The surface that this nanobody covers on virulence associated protein C (VapC-2) from Archaeoglobi is mostly helical. The helices present a patch of aliphatic and aromatic side chains mixed with charged ones, and adjoining loops add further charges.

Target sequence: MILDTSVIIRIFRDRNFFEVLKERIDDDVKITSVTAYELQRGAVYIMLKHGRDYEFKLIRDFLEEVEILSFTPKDSEISAMIWAKLREKGYELNDADIMISAVSIRENEKLVTLDRDFEYISRVSELDVDILEEEL

Starting nanobody sequence: QVQLQESGGGLVQPGGSLRLSCAASGFTFSNYALSWVRQAPGEGREWVSSIQWFGDSTYYADSVKGRFTIARDNVKNTLYLLMDSLKSDDTAVYYCARQLGFGEYDSWGQGTQVTVSS

In silico complex, binder last:
Amino acid sequence: MILDTSVIIRIFRDRNFFEVLKERIDDDVKITSVTAYELQRGAVYIMLKHGRDYEFKLIRDFLEEVEILSFTPKDSEISAMIWAKLREKGYELNDADIMISAVSIRENEKLVTLDRDFEYISRVSELDVDILEEEL
Amino acid sequence: QVQLQESGGGLVQPGGSLRLSCAASGFTFSNYALSWVRQAPGEGREWVSSIQWFGDSTYYADSVKGRFTIARDNVKNTLYLLMDSLKSDDTAVYYCARQLGFGEYDSWGQGTQVTVSS
Repeated sequence: MILDTSVIIRIFRDRNFFEVLKERIDDDVKITSVTAYELQRGAVYIMLKHGRDYEFKLIRDFLEEVEILSFTPKDSEISAMIWAKLREKGYELNDADIMISAVSIRENEKLVTLDRDFEYISRVSELDVDILEEEL
Repeated sequence: QVQLQESGGGLVQPGGSLRLSCAASGFTFSNYALSWVRQAPGEGREWVSSIQWFGDSTYYADSVKGRFTIARDNVKNTLYLLMDSLKSDDTAVYYCARQLGFGEYDSWGQGTQVTVSS
């Protein structure tokens, strides 16, 4: 089971969300290298803009403990197909969401997210997604 | 409503020690990450230390590492900052804050003044 960036950020915010989430997931938890990048990008931005490295250290510690699935050349091909189908339908979505979805499809893993944008991706692809409510 | 109330500031000589406290109410204290942030006169806010809700994970700015200790008491709903080997550069108003996800704070105390003066 793959957790996206939105779920990871919500876990760091709120223990109650994490405890409820555990009842819905019973597989080994994974993230993508795209999610790792999004987390690291946010942390580095805060460090450079505000001089605070708390988020950087937190994310480093987290990434040492979680299984990270690589974004591969095959995933690039899947991403390009999803992007083109979405554009044909007039949708403009975050590249990171498309790339995360591609890894999830290639790995044949369910994606768990708080971001409803993944619903549009699932309509044009083989993505198996569980979109959670903000309030579980 | 979330409430955070700092106390324990004061005037201290260089090399001295203080313990700051932050009493919390209006939320489940044990479920959240918490931070100390300080503001010196004429400066922006500077992050000092954070503690996560999980794993007893504590984090410090390089300027205070080895001198300051963050701790939480989930029974008393109180955050602490133990400050040792205080320097004049530590003079600031110290704020307690609740972490809102990544990079943001959603609740702040009113602050407590720490003055390190010879």

Residues are numbered sequentially along each chain, without an antibody numbering scheme. Every structure described here, and every gain, loss or neutral result, is a computed estimate rather than a measurement. Each round alters the running best and is compared with it.

Round 1 makes the substitution F54I in CDR2 of the starting design. It is computed to be favorable and gives a new running best. Both side chains rest against target F12, so this contact does not require an aromatic ring. Elsewhere, binder Y32 gains a contact with target D14 and binder F102 loses one with target I46. These small shifts do not clearly explain the improvement.

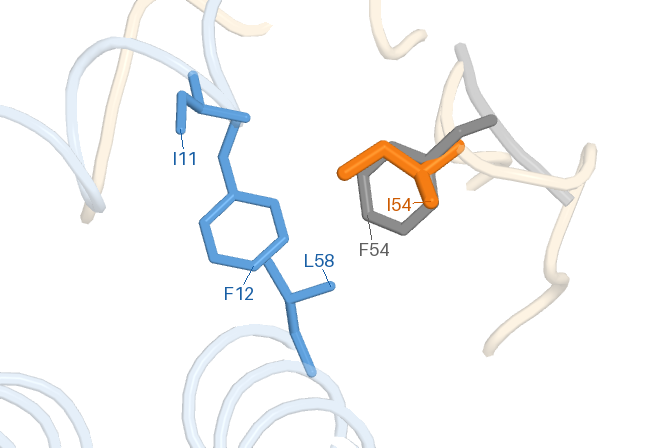
F54I is shown with the old side chain in gray, the new one in orange, and target I11, F12 and L58 in blue. Here and below, any dashes link polar atoms that lie close in one sampled model; a bond that most other predictions lack is treated as absent in the text.

Round 2 combines Y32G+Q52I+L100V+Y105F, a set computed to be strongly unfavorable. In the running best, binder Y32 lies against target D14 and binder L100 against target R13, while binder Q52 and Y105 hydrogen-bond to target Y54 and R52, respectively. The substitutions shrink the first pair and strip the hydrogen-bonding groups from the second. The variant cannot be placed reliably on the target, and this round alone cannot apportion the blame.

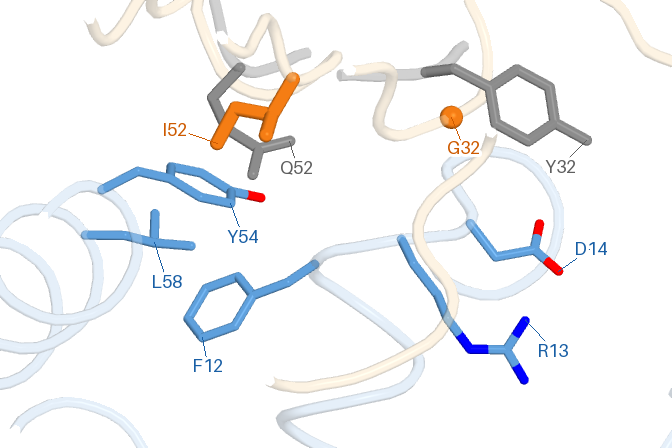
Q52I and Y32G are shown with target F12, R13, D14, Y54 and L58.

Round 3 tests Q52I by itself. This too is computed to be strongly unfavorable, again without a dependable binding geometry, so Q52I alone could account for the previous result. Isoleucine cannot supply the glutamine's hydrogen bond to target Y54, which suggests that the bond matters in this sequence background.

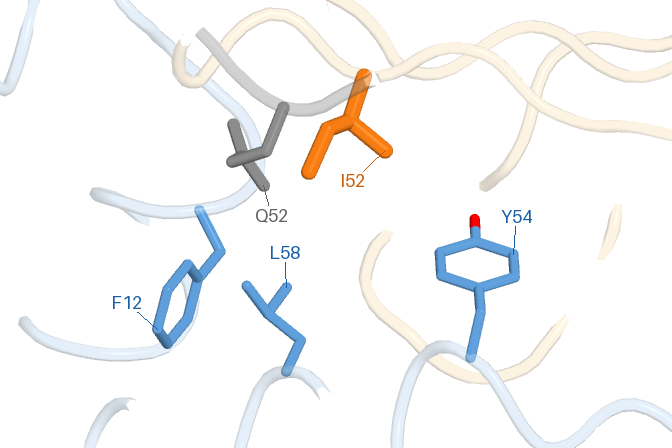
Q52I is shown beside target F12, Y54 and L58.

Round 4 introduces N31L+Y59V+G101N+F102M, and the computed effect is strongly unfavorable. Beforehand, binder N31 hydrogen-bonds to target R15, and binder Y59 lies across target Y54, K57 and L58 while bonding to D61. In CDR3, G101 grazes target E55, and F102 meets target E55 and I59. Losing two aromatic rings may be costly, but the variant has no trustworthy modelled pose and the individual effects cannot be separated.

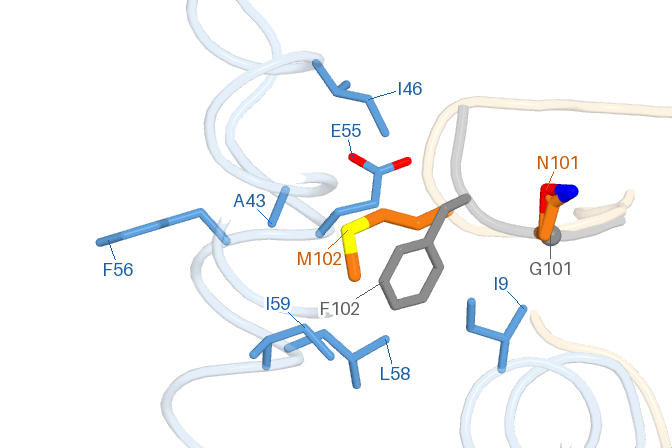
F102M and G101N are shown with the variant overlaid on the earlier design's pose, near target residues including I9, I46, E55 and I59.

Round 5 returns to CDR2 with Q52L, which is computed to be highly unfavorable. Leucine touches target Y54 but cannot hydrogen-bond to it. Binder Q99 picks up a bond to that tyrosine, yet binder Y59 loses its contacts with target K57 and D61, and binder Y32 leaves target D14. In this background, the glutamine appears to help seat the surrounding interface. The running best still carries only F54I.

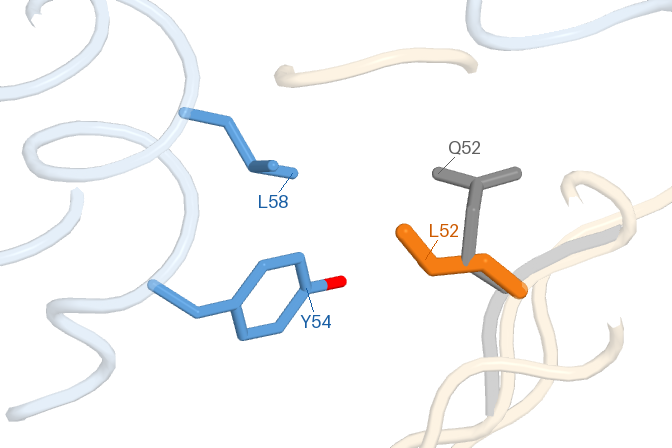
Q52L is shown near target Y54 and L58, with the old binder overlaid on the new pose.

Round 6 makes Q99D in CDR3. The change is computed to be favorable and joins F54I in the running best. Where glutamine leaned on target Y54, aspartate forms a salt bridge with target R52, an attraction that plausibly outweighs the nearby negative charge of target E55. The backbone of binder L100 also gains a hydrogen bond to target R13, and binder F102 reaches target I9 and G42. In exchange, binder Y59 and Y60 give up some of their contacts.

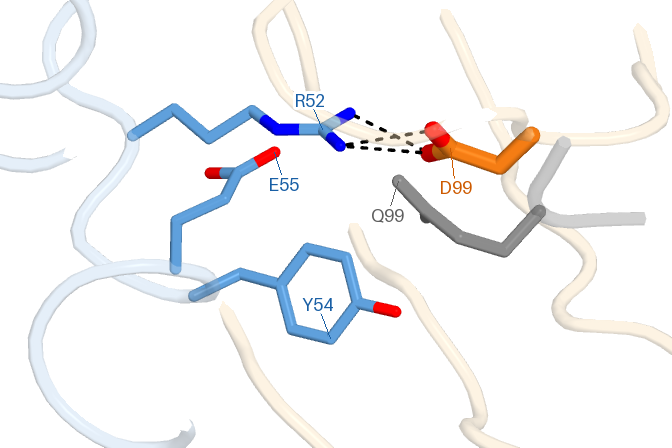
Q99D is shown with target R52, Y54 and E55.

Round 7 applies Y32P+D99R+G101F+Y105T, with a strongly unfavorable computed result. Binder R99 puts a positive charge beside target R52 in place of the salt bridge. Binder P32 and T105 make no lasting contact, whereas the tyrosines engaged target D14 and R52. Binder F101 does reach target F12, E55, L58 and I59, but its neighbor L100 lets go of target R13. The charge reversal is a reasonable suspect, although it is not tested alone.

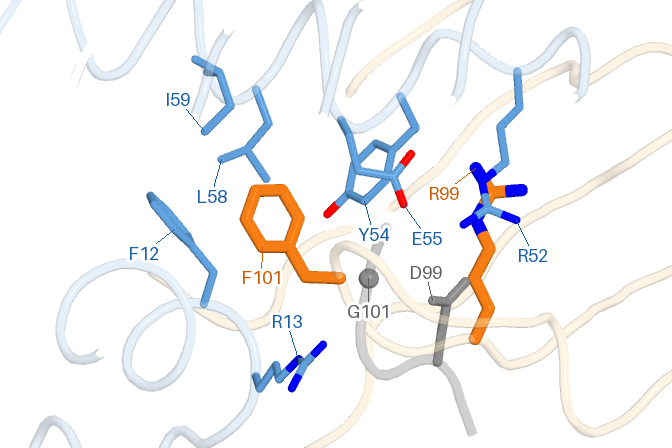
G101F and D99R are shown among target F12, R13, R52, Y54, E55, L58 and I59.

In round 8, S50P in CDR2 is computed to be unfavorable. Proline sits against target Y54 as serine did, while binder F102 loses contact with target I9. Proline restricts the backbone and lacks an amide hydrogen, so it may disturb the local structure, though the contacts do not establish this.

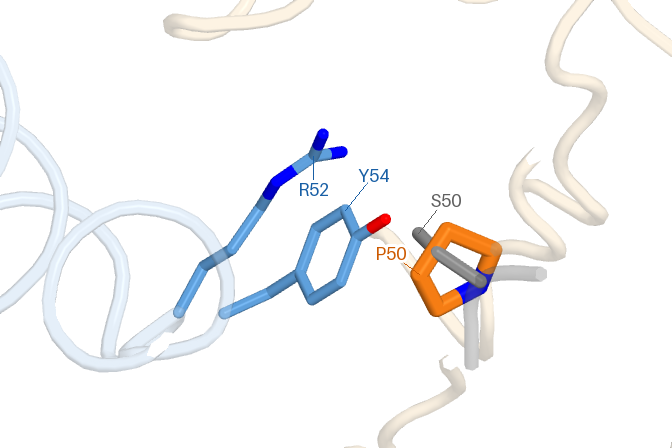
S50P is shown near target R52 and Y54.

Round 9 reverses a CDR3 charge with E104R. The computed effect is neutral, and the running best keeps glutamate. A salt bridge with target R13 gives way to two neighboring positive charges, so this ion pair seems to contribute little. Long, flexible side chains can often ease repulsion by turning toward water.

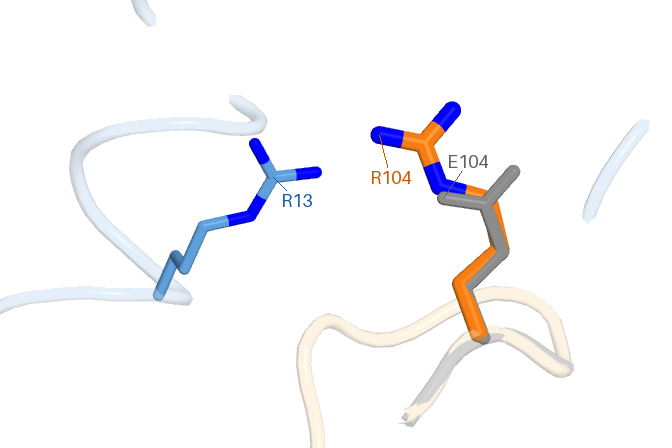
E104R is shown next to target R13.

Round 10 exchanges aromatic rings in CDR2 through W53Y, which is computed to make little difference and is not carried forward. Tryptophan hydrogen-bonds to the backbone of target I11 and F12 and lies against I11, D14, R15 and F18. Tyrosine loses the F12 bond and the F18 contact, but it touches F12, and the binder gains hydrogen bonds to target R15. The gains and losses appear to balance.

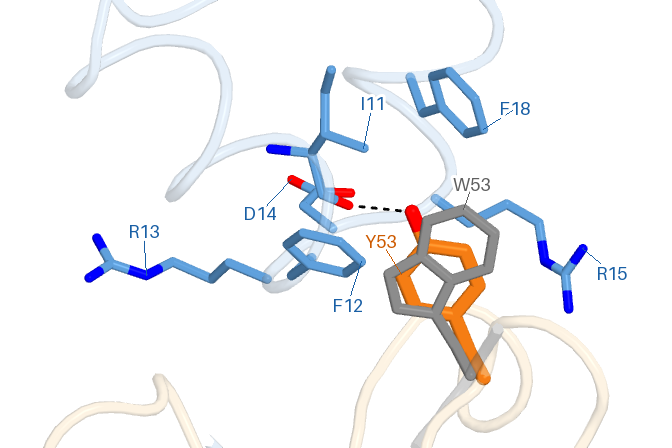
W53Y is shown with target I11, F12, R13, D14, R15 and F18.

Round 11 tries S50F, and the computed outcome is unfavorable. Phenylalanine keeps the contact with target Y54, but the hydrogen bond to that tyrosine passes from binder Q52 to binder D99. Binder Y59 regains target L58, while binder Y32 loses target D14. Taken with S50P, this suggests that serine fits beside the tyrosine with less disturbance than a bulky or constrained residue.

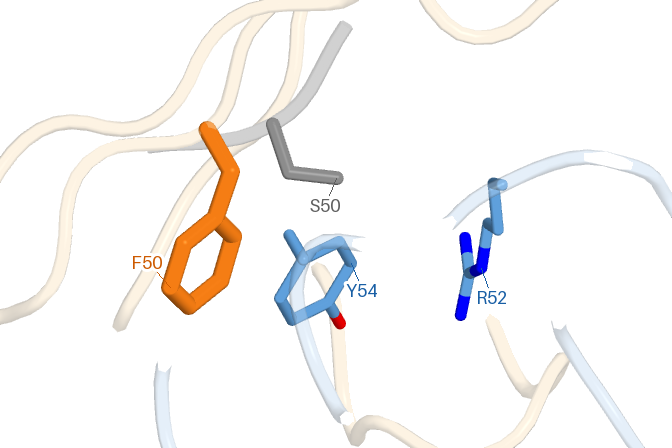
S50F is shown beside target R52 and Y54.

Round 12 brings together N31G+Q52I+F102W+Y105P. The combination is computed to be favorable, and all four substitutions enter the running best. Binder W102 retains most of the phenylalanine's contacts, adds target F12, L39 and L58, and hydrogen-bonds to the backbone of target L39, as an indole can and a phenyl ring cannot. The CDR3 backbone gains bonds to target R13, although binder E104 loses its salt bridge there. Binder G31 preserves a backbone-to-backbone bond with target R15, which needs no side chain, while binder P105 gives up the tyrosine's bond to target R52.

Binder I52 now rests on target Y54 and L58, and binder D99 hydrogen-bonds to that tyrosine. A substitution that was very costly alone is thus accommodated once Q99D and the other three are present, showing how much an effect can depend on its background. The broader contacts of W102 may contribute, but no variant isolates them.

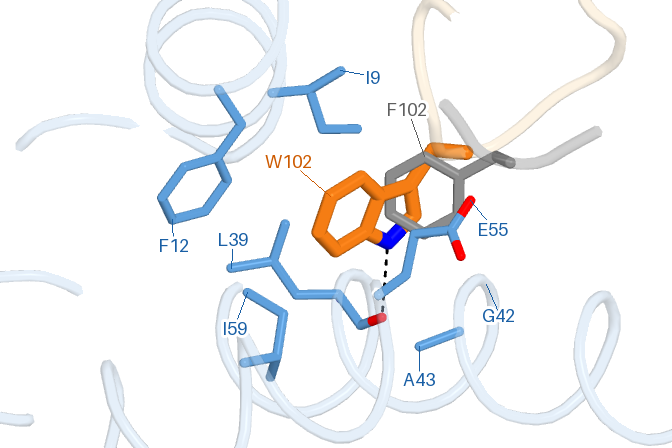
F102W is shown among target I9, F12, L39, G42, A43, E55 and I59.

Round 13 makes P105E, which is computed to be unfavorable. Proline only brushes target R52, and glutamate, despite its complementary charge, finds no stable partner. The backbone bonds from binder G101 and W102 to target R13, and from binder G103 to target R52, disappear. In this version of CDR3, proline may help to hold the loop's shape.

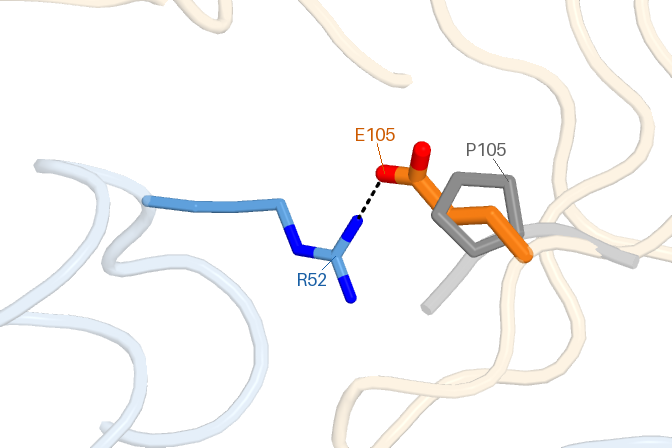
P105E is shown with target R52.

For S30G in CDR1, round 14 gives a neutral computed result, so serine stays. Either residue makes only glancing contact with target R15, consistent with a peripheral position whose side chain adds little.

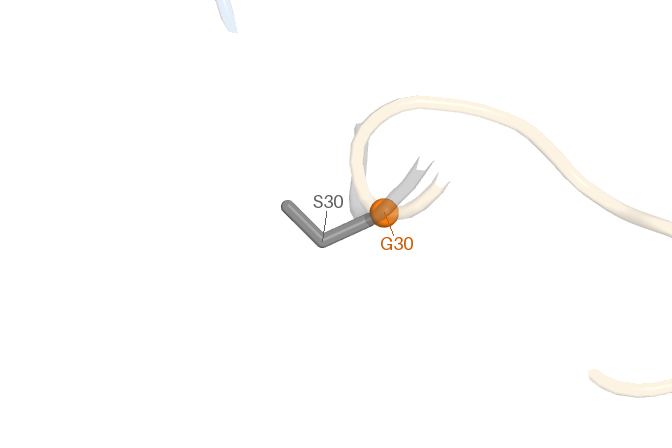
S30G is shown with no target residue close enough to be drawn.

In round 15, D99F is computed to be strongly unfavorable. Phenylalanine lies against target R52 but forfeits both the salt bridge to it and the hydrogen bond to target Y54. Binder W102 gains target I46 while losing its F12 contact and its bonds to target R13 and L39. The aspartate therefore seems to help position the loop as well as pairing with the arginine.

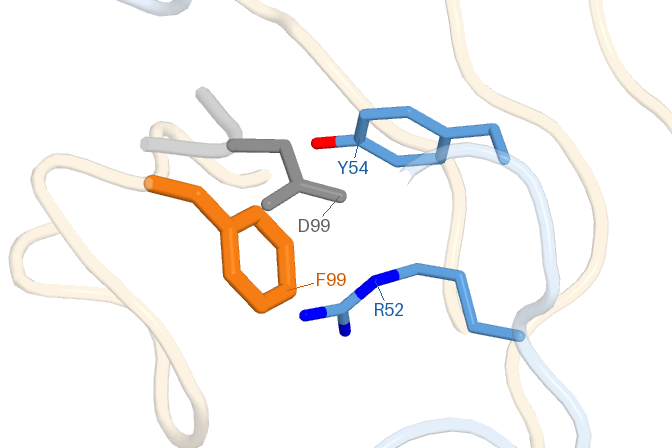
D99F is shown near target R52 and Y54.

Round 16 tests D99Y, and its computed effect is also strongly unfavorable. Tyrosine contacts target R13 instead of R52 and Y54, while binder L100 loses its hold on target R13 and binder W102 again leaves target F12. Comparing glutamine, arginine and both aromatic residues with aspartate suggests that this position suits a short, negatively charged side chain.

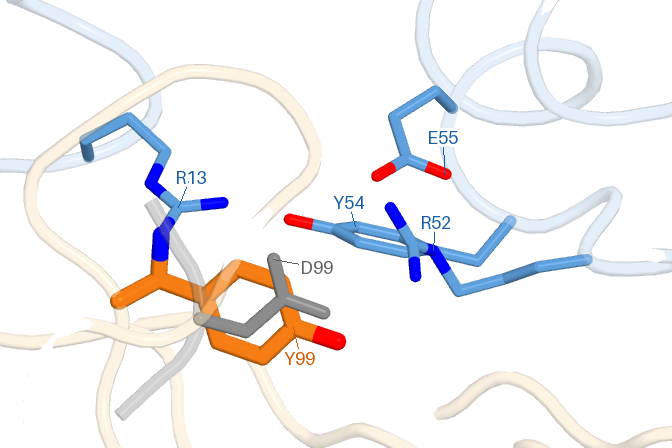
D99Y is shown with target R13, R52, Y54 and E55.

Round 17 shortens a CDR2 side chain with I52V. It is computed to be neutral, and the running best retains isoleucine. Valine still meets target Y54 but no longer reaches L58, and binder W102 loses its backbone bond to target R13. Neither interaction appears essential here.

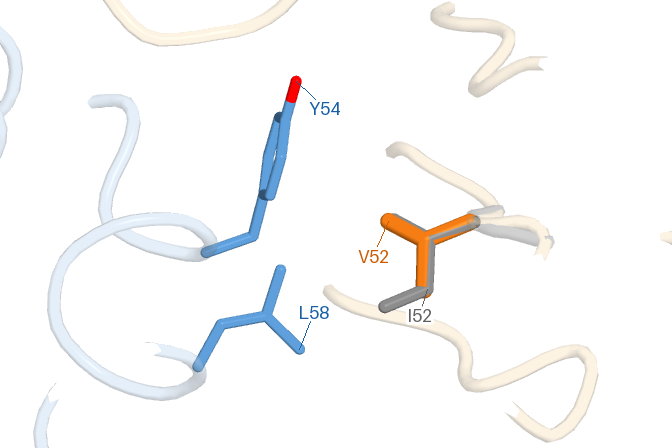
I52V is shown beside target Y54 and L58.

The best design overall is that of round 12, which carries N31G+Q52I+F54I+Q99D+F102W+Y105P. It is computed to be far more favorable than the starting design, and its interface is predicted with confidence.

Final nanobody sequence: QVQLQESGGGLVQPGGSLRLSCAASGFTFSGYALSWVRQAPGEGREWVSSIIWIGDSTYYADSVKGRFTIARDNVKNTLYLLMDSLKSDDTAVYYCARDLGWGEPDSWGQGTQVTVSS

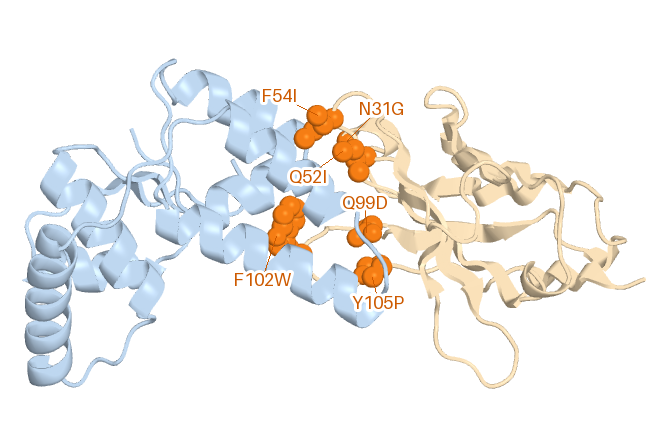
The whole final complex is shown with the target in pale blue, the binder in pale orange, and the side chains that differ from the start as orange spheres.

Against this surface, the predictions favor a binder whose CDR3 combines a well-placed charge with broad nonpolar contact. Aspartate at binder position 99 pairs with target R52 and has the clearest support from single substitutions. Tryptophan at binder position 102 covers the patch formed by target I9, F12, L39, L58 and I59, though its benefit is seen only together with binder G31, I52 and P105. The neighboring CDR3 backbone supplies hydrogen bonds to target R13 and R52.

In CDR2, the predictions favor serine at 50 beside target Y54, tryptophan or tyrosine at 53 against target I11 and R15, and isoleucine over phenylalanine at 54 against target F12. Binder position 52 depends on context: it prefers glutamine in the early background but accepts isoleucine or valine in the final one. Binder positions 30 and 104 tolerate the substitutions tried. The changes predicted to be worth avoiding are aromatic residues, and probably positive ones, at 99, proline or phenylalanine at 50, glutamate in place of proline at 105, and a nonpolar residue at 52 without the accompanying substitutions.